# Side-chain swaps in a minibinder against a DUF4258 protein

The target is a DUF4258 domain-containing protein from Methanomicrobia.

Target sequence: MSNKIKVIITRHAVERLFERRPTWYRKISGEIVANIIVNVIRSGKCLERKKRRGDDEEVSMRFSTSKYTICCTKVNDDTLIVTTIMNTKGMTEEYKMAIKLYSIESPYRGVTFIVSNPAKEIERWMREWAQRDMEKQAVLER

Starting binder: MRFRLRLERDGRRVRYELEFEASSDEDQAFAERFFRVIRRVFRGGNEDDDDLIELLQDSLRARFR

Predicted starting complex, target first:
Amino acid sequence: MSNKIKVIITRHAVERLFERRPTWYRKISGEIVANIIVNVIRSGKCLERKKRRGDDEEVSMRFSTSKYTICCTKVNDDTLIVTTIMNTKGMTEEYKMAIKLYSIESPYRGVTFIVSNPAKEIERWMREWAQRDMEKQAVLER
Amino acid sequence: MRFRLRLERDGRRVRYELEFEASSDEDQAFAERFFRVIRRVFRGGNEDDDDLIELLQDSLRARFR
Repeated sequence: MSNKIKVIITRHAVERLFERRPTWYRKISGEIVANIIVNVIRSGKCLERKKRRGDDEEVSMRFSTSKYTICCTKVNDDTLIVTTIMNTKGMTEEYKMAIKLYSIESPYRGVTFIVSNPAKEIERWMREWAQRDMEKQAVLER
Repeated sequence: MRFRLRLERDGRRVRYELEFEASSDEDQAFAERFFRVIRRVFRGGNEDDDDLIELLQDSLRARFR
């Protein structure tokens, strides 16, 4: 039985991906960006944190492979928002210990993901990031 | 249509092997887009891009398994 989960990718998450892998910008499409992200969610070790805010419950989730950690907010049982992406090797020792002691296999391993963002929206964010990166690199070199 | 990827780097022992069947036009187009990127990145030889090749292979495995 397959579940369908809606995934909403934020501009911030796309920007963080290319900050960590700037050479990928000219090599991959928005479609590929989306597929990379959901595959980390599908295959990563998962840490979930529930925090109560009044009558509401906020659920954040982190999905870690050996190389990448993807942070999500669980909006409801059917929807995840991807808030950021980090290098797993750069995580704190506290986080690495939490993964070792408390993580579970991803609850989304068998899930069909539906990415709500059109590939063109992701690609627009990539172009905007690249423009800012070019301006930043020009400043740093002189 | 059957898709096969076999890439190997001399002196590094890096091997990428993947084989699957893609029958619909849509699945074939998807596989062709990913294979084109994988081969281009692999020929570039940049070690920072090995992670990308692994992620692209994972995407293909997820789609066609």

All structures and binding effects here are computed, and it would take experiments to confirm them.

## The two helices facing target Ile32 and Trp24

Step 1 makes V37L/D51E in the starting design, and the result ranks far worse. Binder Val37, on helix 1, originally rests against target Ile32, while binder Asp51, on helix 2, forms salt bridges with target Arg21 and Lys67. Both swaps keep the chemistry and add a carbon, so crowding is possible, but the variant has no reliable pose to check. The starting design remains the template, meaning the best design so far, on which the next swaps are made.

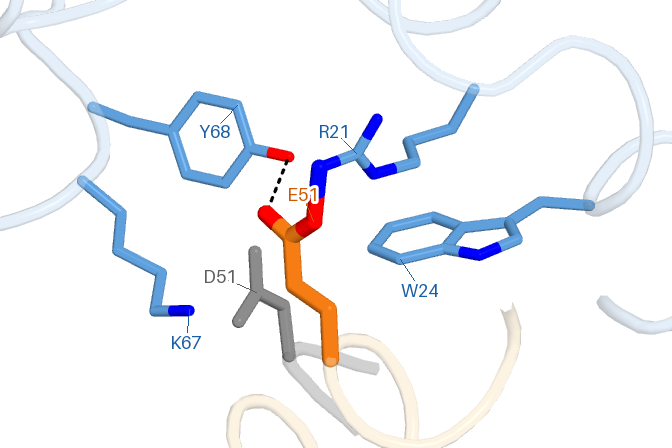
D51E beside target Arg21, Trp24, Lys67 and Tyr68, with the old side chain gray, the new one orange and target residues blue. These views use one predicted model apiece and draw its polar contacts as dashes; a bond that most other predictions lack is treated as absent in the text.

Step 2, F34L/L52A, is predicted to bind much more weakly than the template. Binder Phe34 normally covers target Ile32 and Asn35, and binder Leu52 lies against target Trp24 and Ile28. Shrinking both probably strips hydrophobic packing from the two helices at once, though the variant's placement is uncertain and neither swap can be singled out.

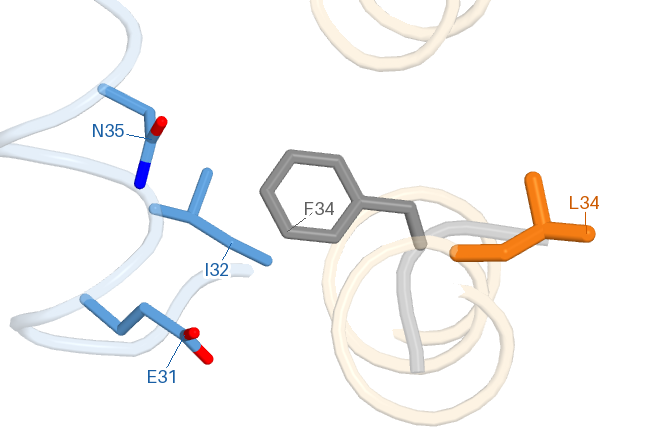
F34L, with the variant laid onto the earlier design's pose, near target Glu31, Ile32 and Asn35.

In step 3, F34Q alone scores far below the template. Glutamine could in principle hydrogen-bond to target Asn35, but it lacks the broad, nonpolar face that the phenyl ring presents to target Ile32. No convincing complex emerges, which suggests that this position depends on hydrophobic coverage.

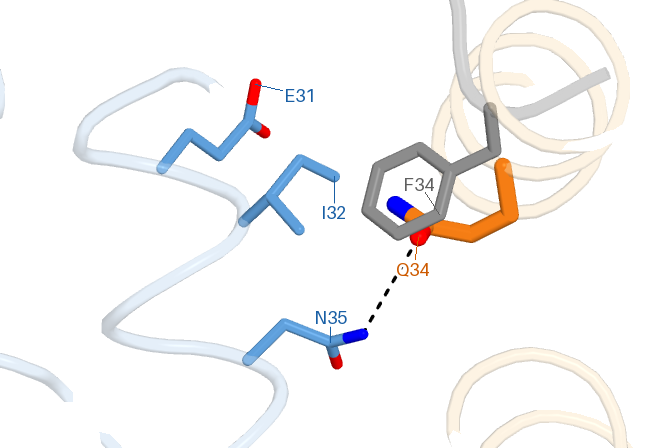
F34Q with target Glu31, Ile32 and Asn35.

E54K/L56E, step 4, gives a much poorer predicted binder. In the template, binder Glu54 pairs with target Lys67 and binder Leu56 touches target Ile32. The swaps would put like charges together at the first spot and a carboxylate against hydrocarbon at the second. Either could explain why the model no longer settles on a binding mode.

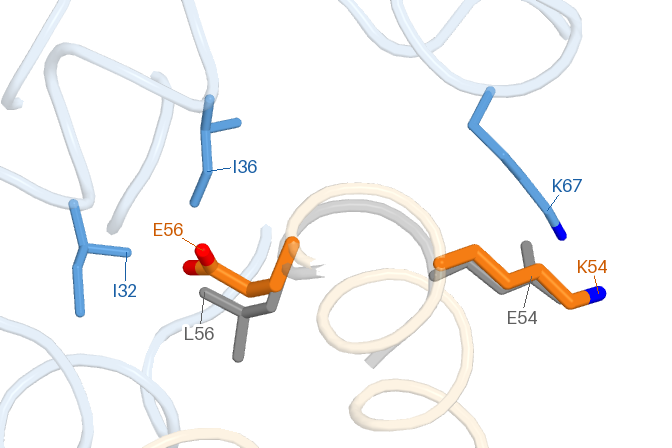
L56E and E54K with target Ile32, Ile36 and Lys67.

Step 5 tries V37F/L55V, which is predicted to bind far worse. Binder Leu55 ordinarily spans target Trp24, Ile36 and Tyr68, a hydrophobic patch that valine may be too short to fill. Meanwhile, phenylalanine may be too bulky for the place where binder Val37 meets target Ile32. Without a trustworthy pose, both remain guesses.

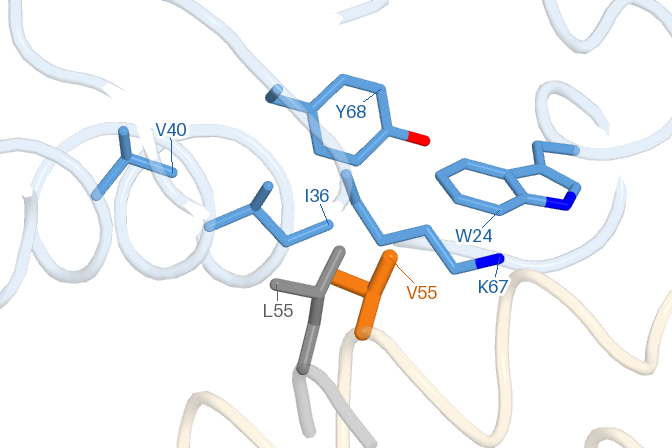
L55V among target Trp24, Ile36, Val40, Lys67 and Tyr68.

With F30R in step 6, the design ranks far worse than the template. Binder Phe30 lies against target Asn35, and with arginine there the binder cannot be placed reliably. A polar neighbor does not necessarily call for a polar partner: the ring probably gives the asparagine a flat surface to rest on, which a flexible, charged chain replaces poorly.

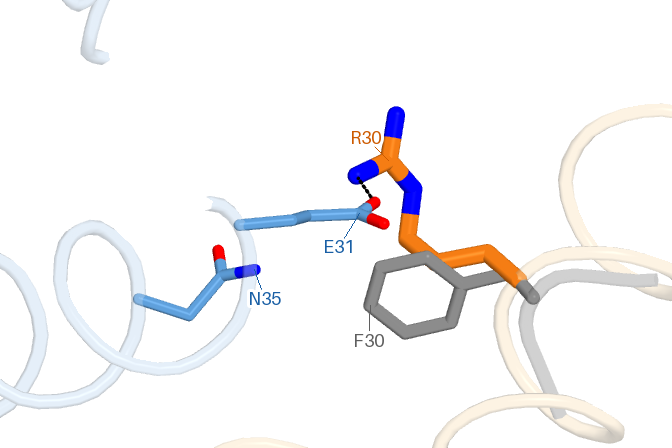
F30R next to target Glu31 and Asn35.

## Around target Lys67 and Tyr68

Step 7, E54H/L55I, scores far below the template. Mostly neutral histidine is unlikely to replace the salt bridge from binder Glu54 to target Lys67. Isoleucine matches binder Leu55 in size but branches closer to the backbone, which may spoil the fit against target Trp24, Ile36 and Tyr68. The modelled complex is too uncertain to separate these explanations.

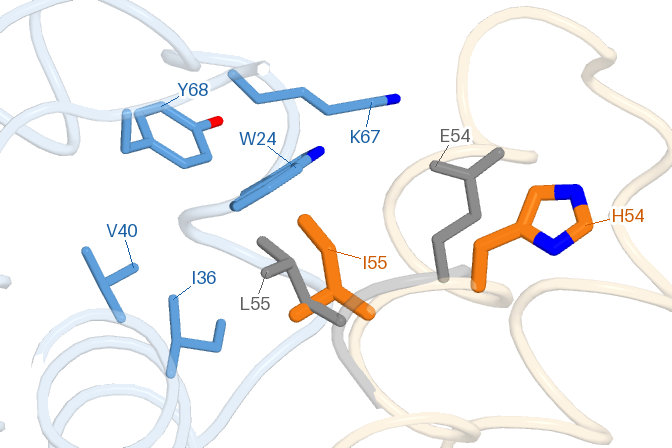
L55I and E54H with target Trp24, Ile36, Val40, Lys67 and Tyr68.

Step 8 combines F34S/D51Y and is predicted to bind much more weakly. Serine removes the binder ring that covers target Ile32 and Asn35, and tyrosine removes the charge that pairs with target Arg21 and Lys67. No dependable pose results. Given step 3, losing Phe34 could be enough, so this says little about tyrosine itself.

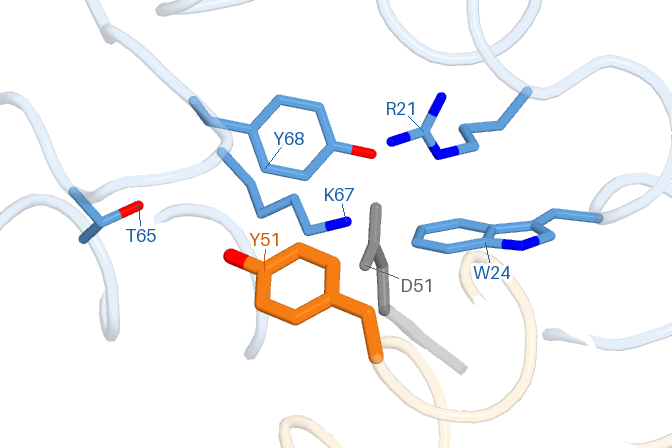
D51Y surrounded by target Arg21, Trp24, Thr65, Lys67 and Tyr68.

R12D/D51E, step 9, is predicted to bind more tightly and becomes the template. Where binder Asp51 bridges target Arg21 and Lys67, the longer Glu51 keeps the Arg21 salt bridge, lies along target Trp24, Lys67 and Tyr68, and hydrogen-bonds to that tyrosine. Binder Phe34 also picks up target Glu31, while in this model binder Glu54 loses its bridge to Lys67 and binder Leu55 its contact with Tyr68.

The extra reach is an appealing explanation, but the loop swap R12D could help through overall charge, although neither residue there has a steady target contact. Since D51E also appears in step 1, suspicion for that loss shifts toward V37L.

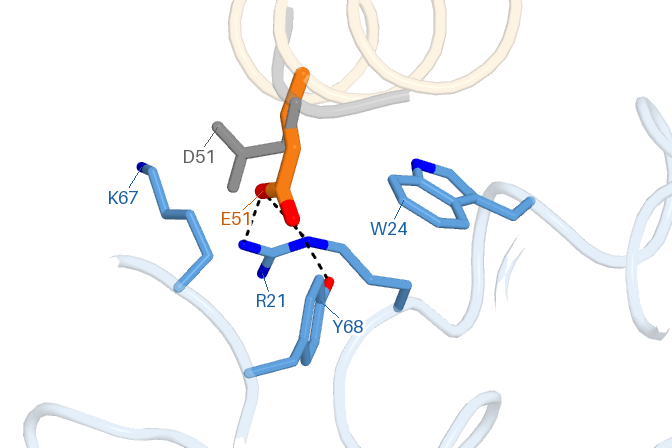
D51E with target Arg21, Trp24, Lys67 and Tyr68.

## Along helix 2 and out to the strands

Step 10 applies E51D/S59D to the new template and ranks far worse. Shortening binder Glu51 presumably gives up its hydrogen bond to target Tyr68. At binder position 59, a serine that hydrogen-bonds to target Asn39 becomes a carboxylate, which is costly to remove from water. The variant has no well-defined pose, and the damage could come from either swap.

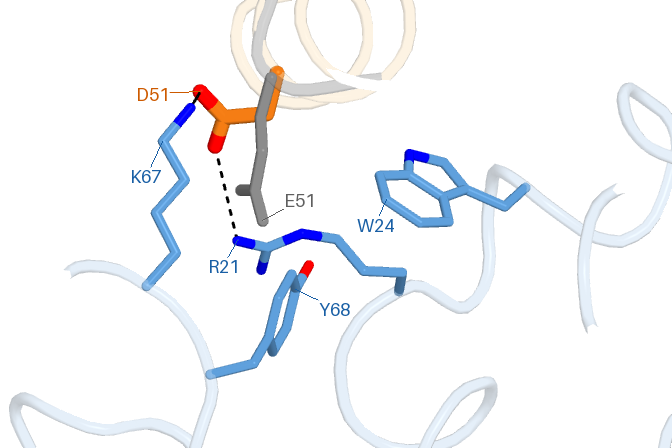
E51D near target Arg21, Trp24, Lys67 and Tyr68.

The step 11 variant, D49T/L55S, is a much poorer predicted binder. Binder Asp49 forms a salt bridge with target Lys27, which neutral threonine cannot do, and binder Leu55 sits against target Trp24 and Ile36, which small, polar serine could hardly cover. Giving up both a charge pair and a hydrophobic contact may be why no clear binding mode survives.

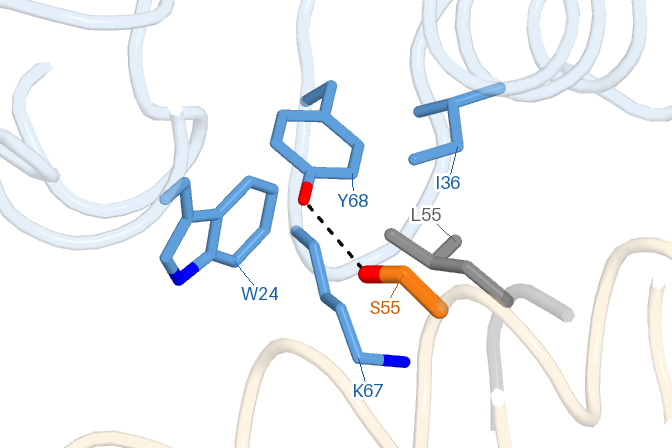
L55S with target Trp24, Ile36, Lys67 and Tyr68.

In step 12, L56I scores about level with the template and is not kept. Binder Leu56 rests on target Ile32, whereas isoleucine only grazes it, and a backbone hydrogen bond appears between binder Asp48 and target Trp24. The two changes may offset each other, or close packing at position 56 may simply matter little.

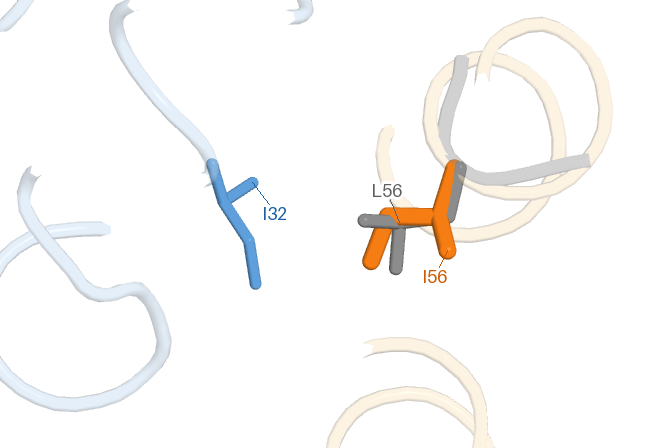
L56I beside target Ile32.

Y16Q, step 13, is predicted to bind far worse. Binder Tyr16 sits on strand 2 and has no consistent contact with the target, so the interface contacts don't explain why the variant loses a reliable pose. One possibility is that the ring supports the binder's own fold, which holds the helices in position.

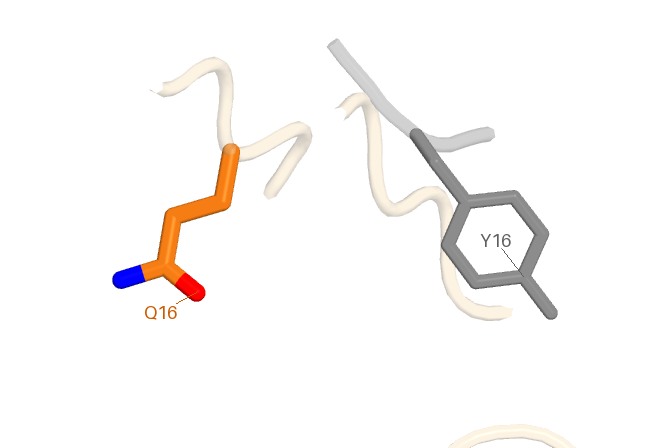
Y16Q, with the variant laid onto the earlier design's pose and no target residue close enough to draw.

Step 14 introduces S59V/R65Q and scores above the template, so both swaps are carried forward. Binder Ser59 hydrogen-bonds to target Asn39, and valine trades that bond for packing against both Asn39 and target Asn35. An exposed hydrogen bond competes with water, so a snug nonpolar contact may be worth more, which would also fit the result with aspartate in step 10. Binder residue 65 has no steady target contact before or after, but removing its positive charge could contribute too.

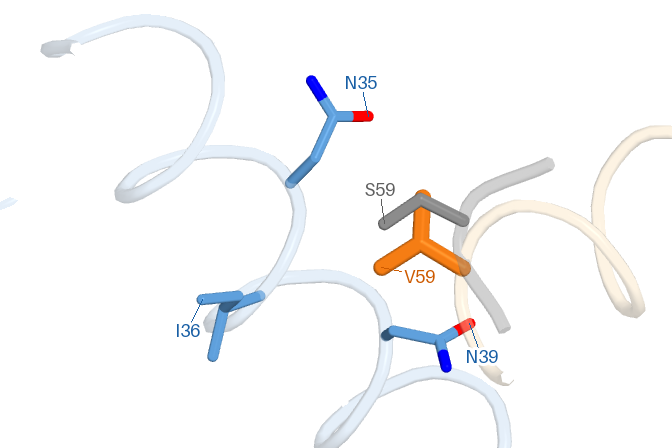
S59V with target Asn35, Ile36 and Asn39.

With R6E in step 15, the design is predicted to bind better and takes over as the template. Neither arginine nor glutamate at this spot on binder strand 1 keeps any contact with the target, and the only interface change is that binder Leu56 stops packing against target Ile32. The contacts therefore don't account for the gain. A more negative binder may suit a site lined by target Arg21, Lys27, Arg42 and Lys67, or the swap may ease repulsion within the binder's arginine-rich strands.

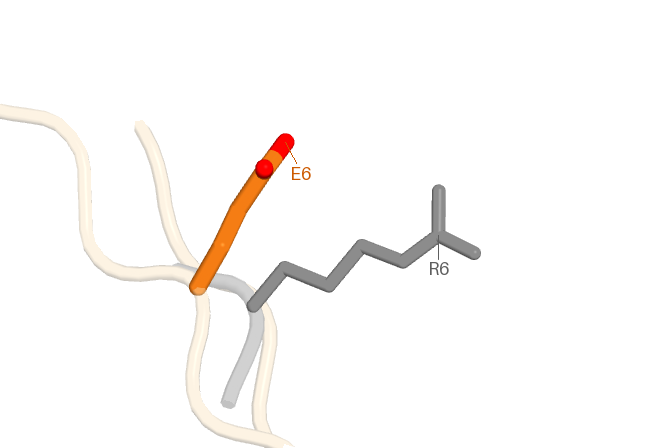
R6E, with no target residue near enough to be drawn.

## Near target Lys27, Asn39 and Ile32

Step 16, D49S, is predicted to bind much more weakly. Binder Asp49 both lies against target Lys27 and forms a salt bridge with it, while serine manages only a hydrogen bond. Nearby, binder Asp48 gains hydrogen bonds to target Thr23 and Trp24, and binder Leu52 reaches Lys27. Farther along, however, binder Glu54 loses its bridge to target Lys67, present again in this template, and binder Leu55 comes off target Ile36. The charge pair at position 49 appears to help seat the whole helix.

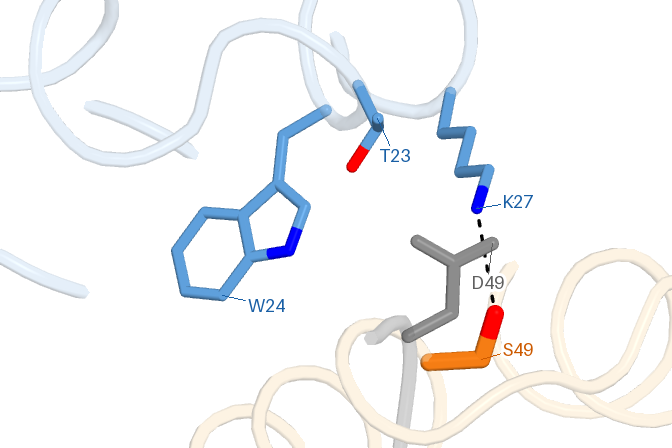
D49S with target Thr23, Trp24 and Lys27.

S24A/A62S in step 17 ranks about the same, and the template stays. Binder position 24 is in a loop, with no lasting target contact either way. Binder Ala62 only brushes target Asn39 and Arg42, and serine adds a hydrogen bond to Asn39. At the same time, packing is lost between binder Glu51 and target Tyr68 and between binder Leu55 and target Ile36, which may cancel any benefit.

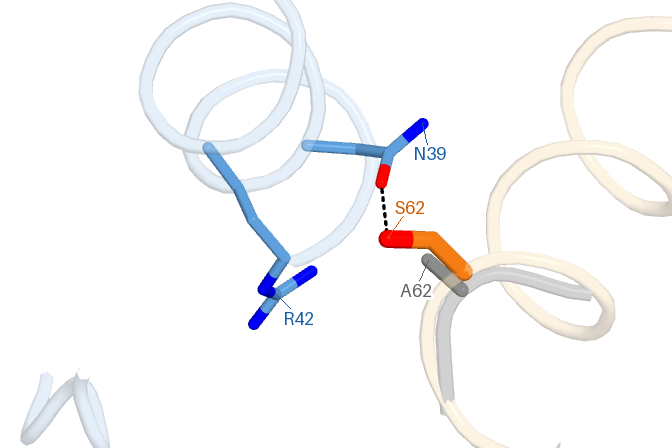
A62S beside target Asn39 and Arg42.

Step 18 makes V37L/D48E, which scores far below the template. Binder Leu37 still meets target Ile32 as valine does, and binder Leu56 regains its contact there. Binder Asp48 only skims target Trp24, and glutamate finds no steady partner. These small changes don't explain so large a drop. All three variants that enlarge Val37 fare badly, hinting at limited room, but each carries a second swap.

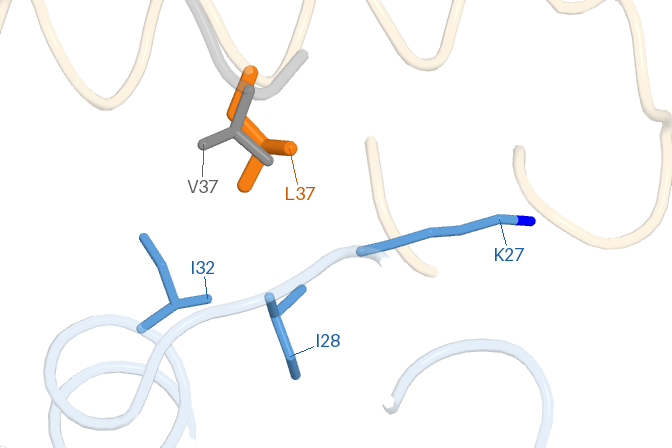
V37L with target Lys27, Ile28 and Ile32.

## The whole interface

The best design overall is the template from step 15, carrying R6E/R12D/D51E/S59V/R65Q. It is a far better predicted binder than the starting design, and its interface is modelled with confidence.

Final binder: MRFRLELERDGDRVRYELEFEASSDEDQAFAERFFRVIRRVFRGGNEDDDELIELLQDVLRARFQ

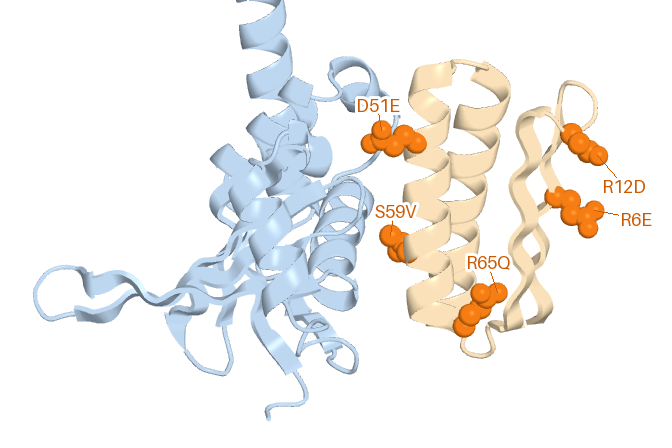
The whole final complex, with the target pale blue, the binder pale orange and the side chains that differ from the start as orange spheres.

On helix 1, the predictions favor aromatic rings at binder positions 30 and 34, over target Asn35 and Ile32, where single polar replacements are very costly. A compact valine looks safest at 37. Binder Arg33 pairs with target Glu31 and binder Arg40 hydrogen-bonds to the backbone of target Lys27, though neither arginine is tested.

On helix 2, they favor a hydrophobic center bordered by acids. Binder Leu52 and Leu55 together cover target Trp24, Ile28, Ile36 and Tyr68. Around them, binder Asp49 pairs with target Lys27, Glu51 with target Arg21 and Glu54 with target Lys67, while binder Val59 rests on target Asn35 and Asn39. The case for Asp49 is the cleanest, since the others are only ever changed in pairs. Binder position 56 tolerates isoleucine, and 62 appears to accept serine.

Away from the interface, the predictions lean toward less positive charge: every improvement removes a binder arginine, although only R6E isolates such a swap. They argue against shrinking the central hydrophobic residues or making them polar, neutralizing the acids that face the target's basic side chains, and assuming that a residue like binder Tyr16 is free to change just because it has no steady contact with the target.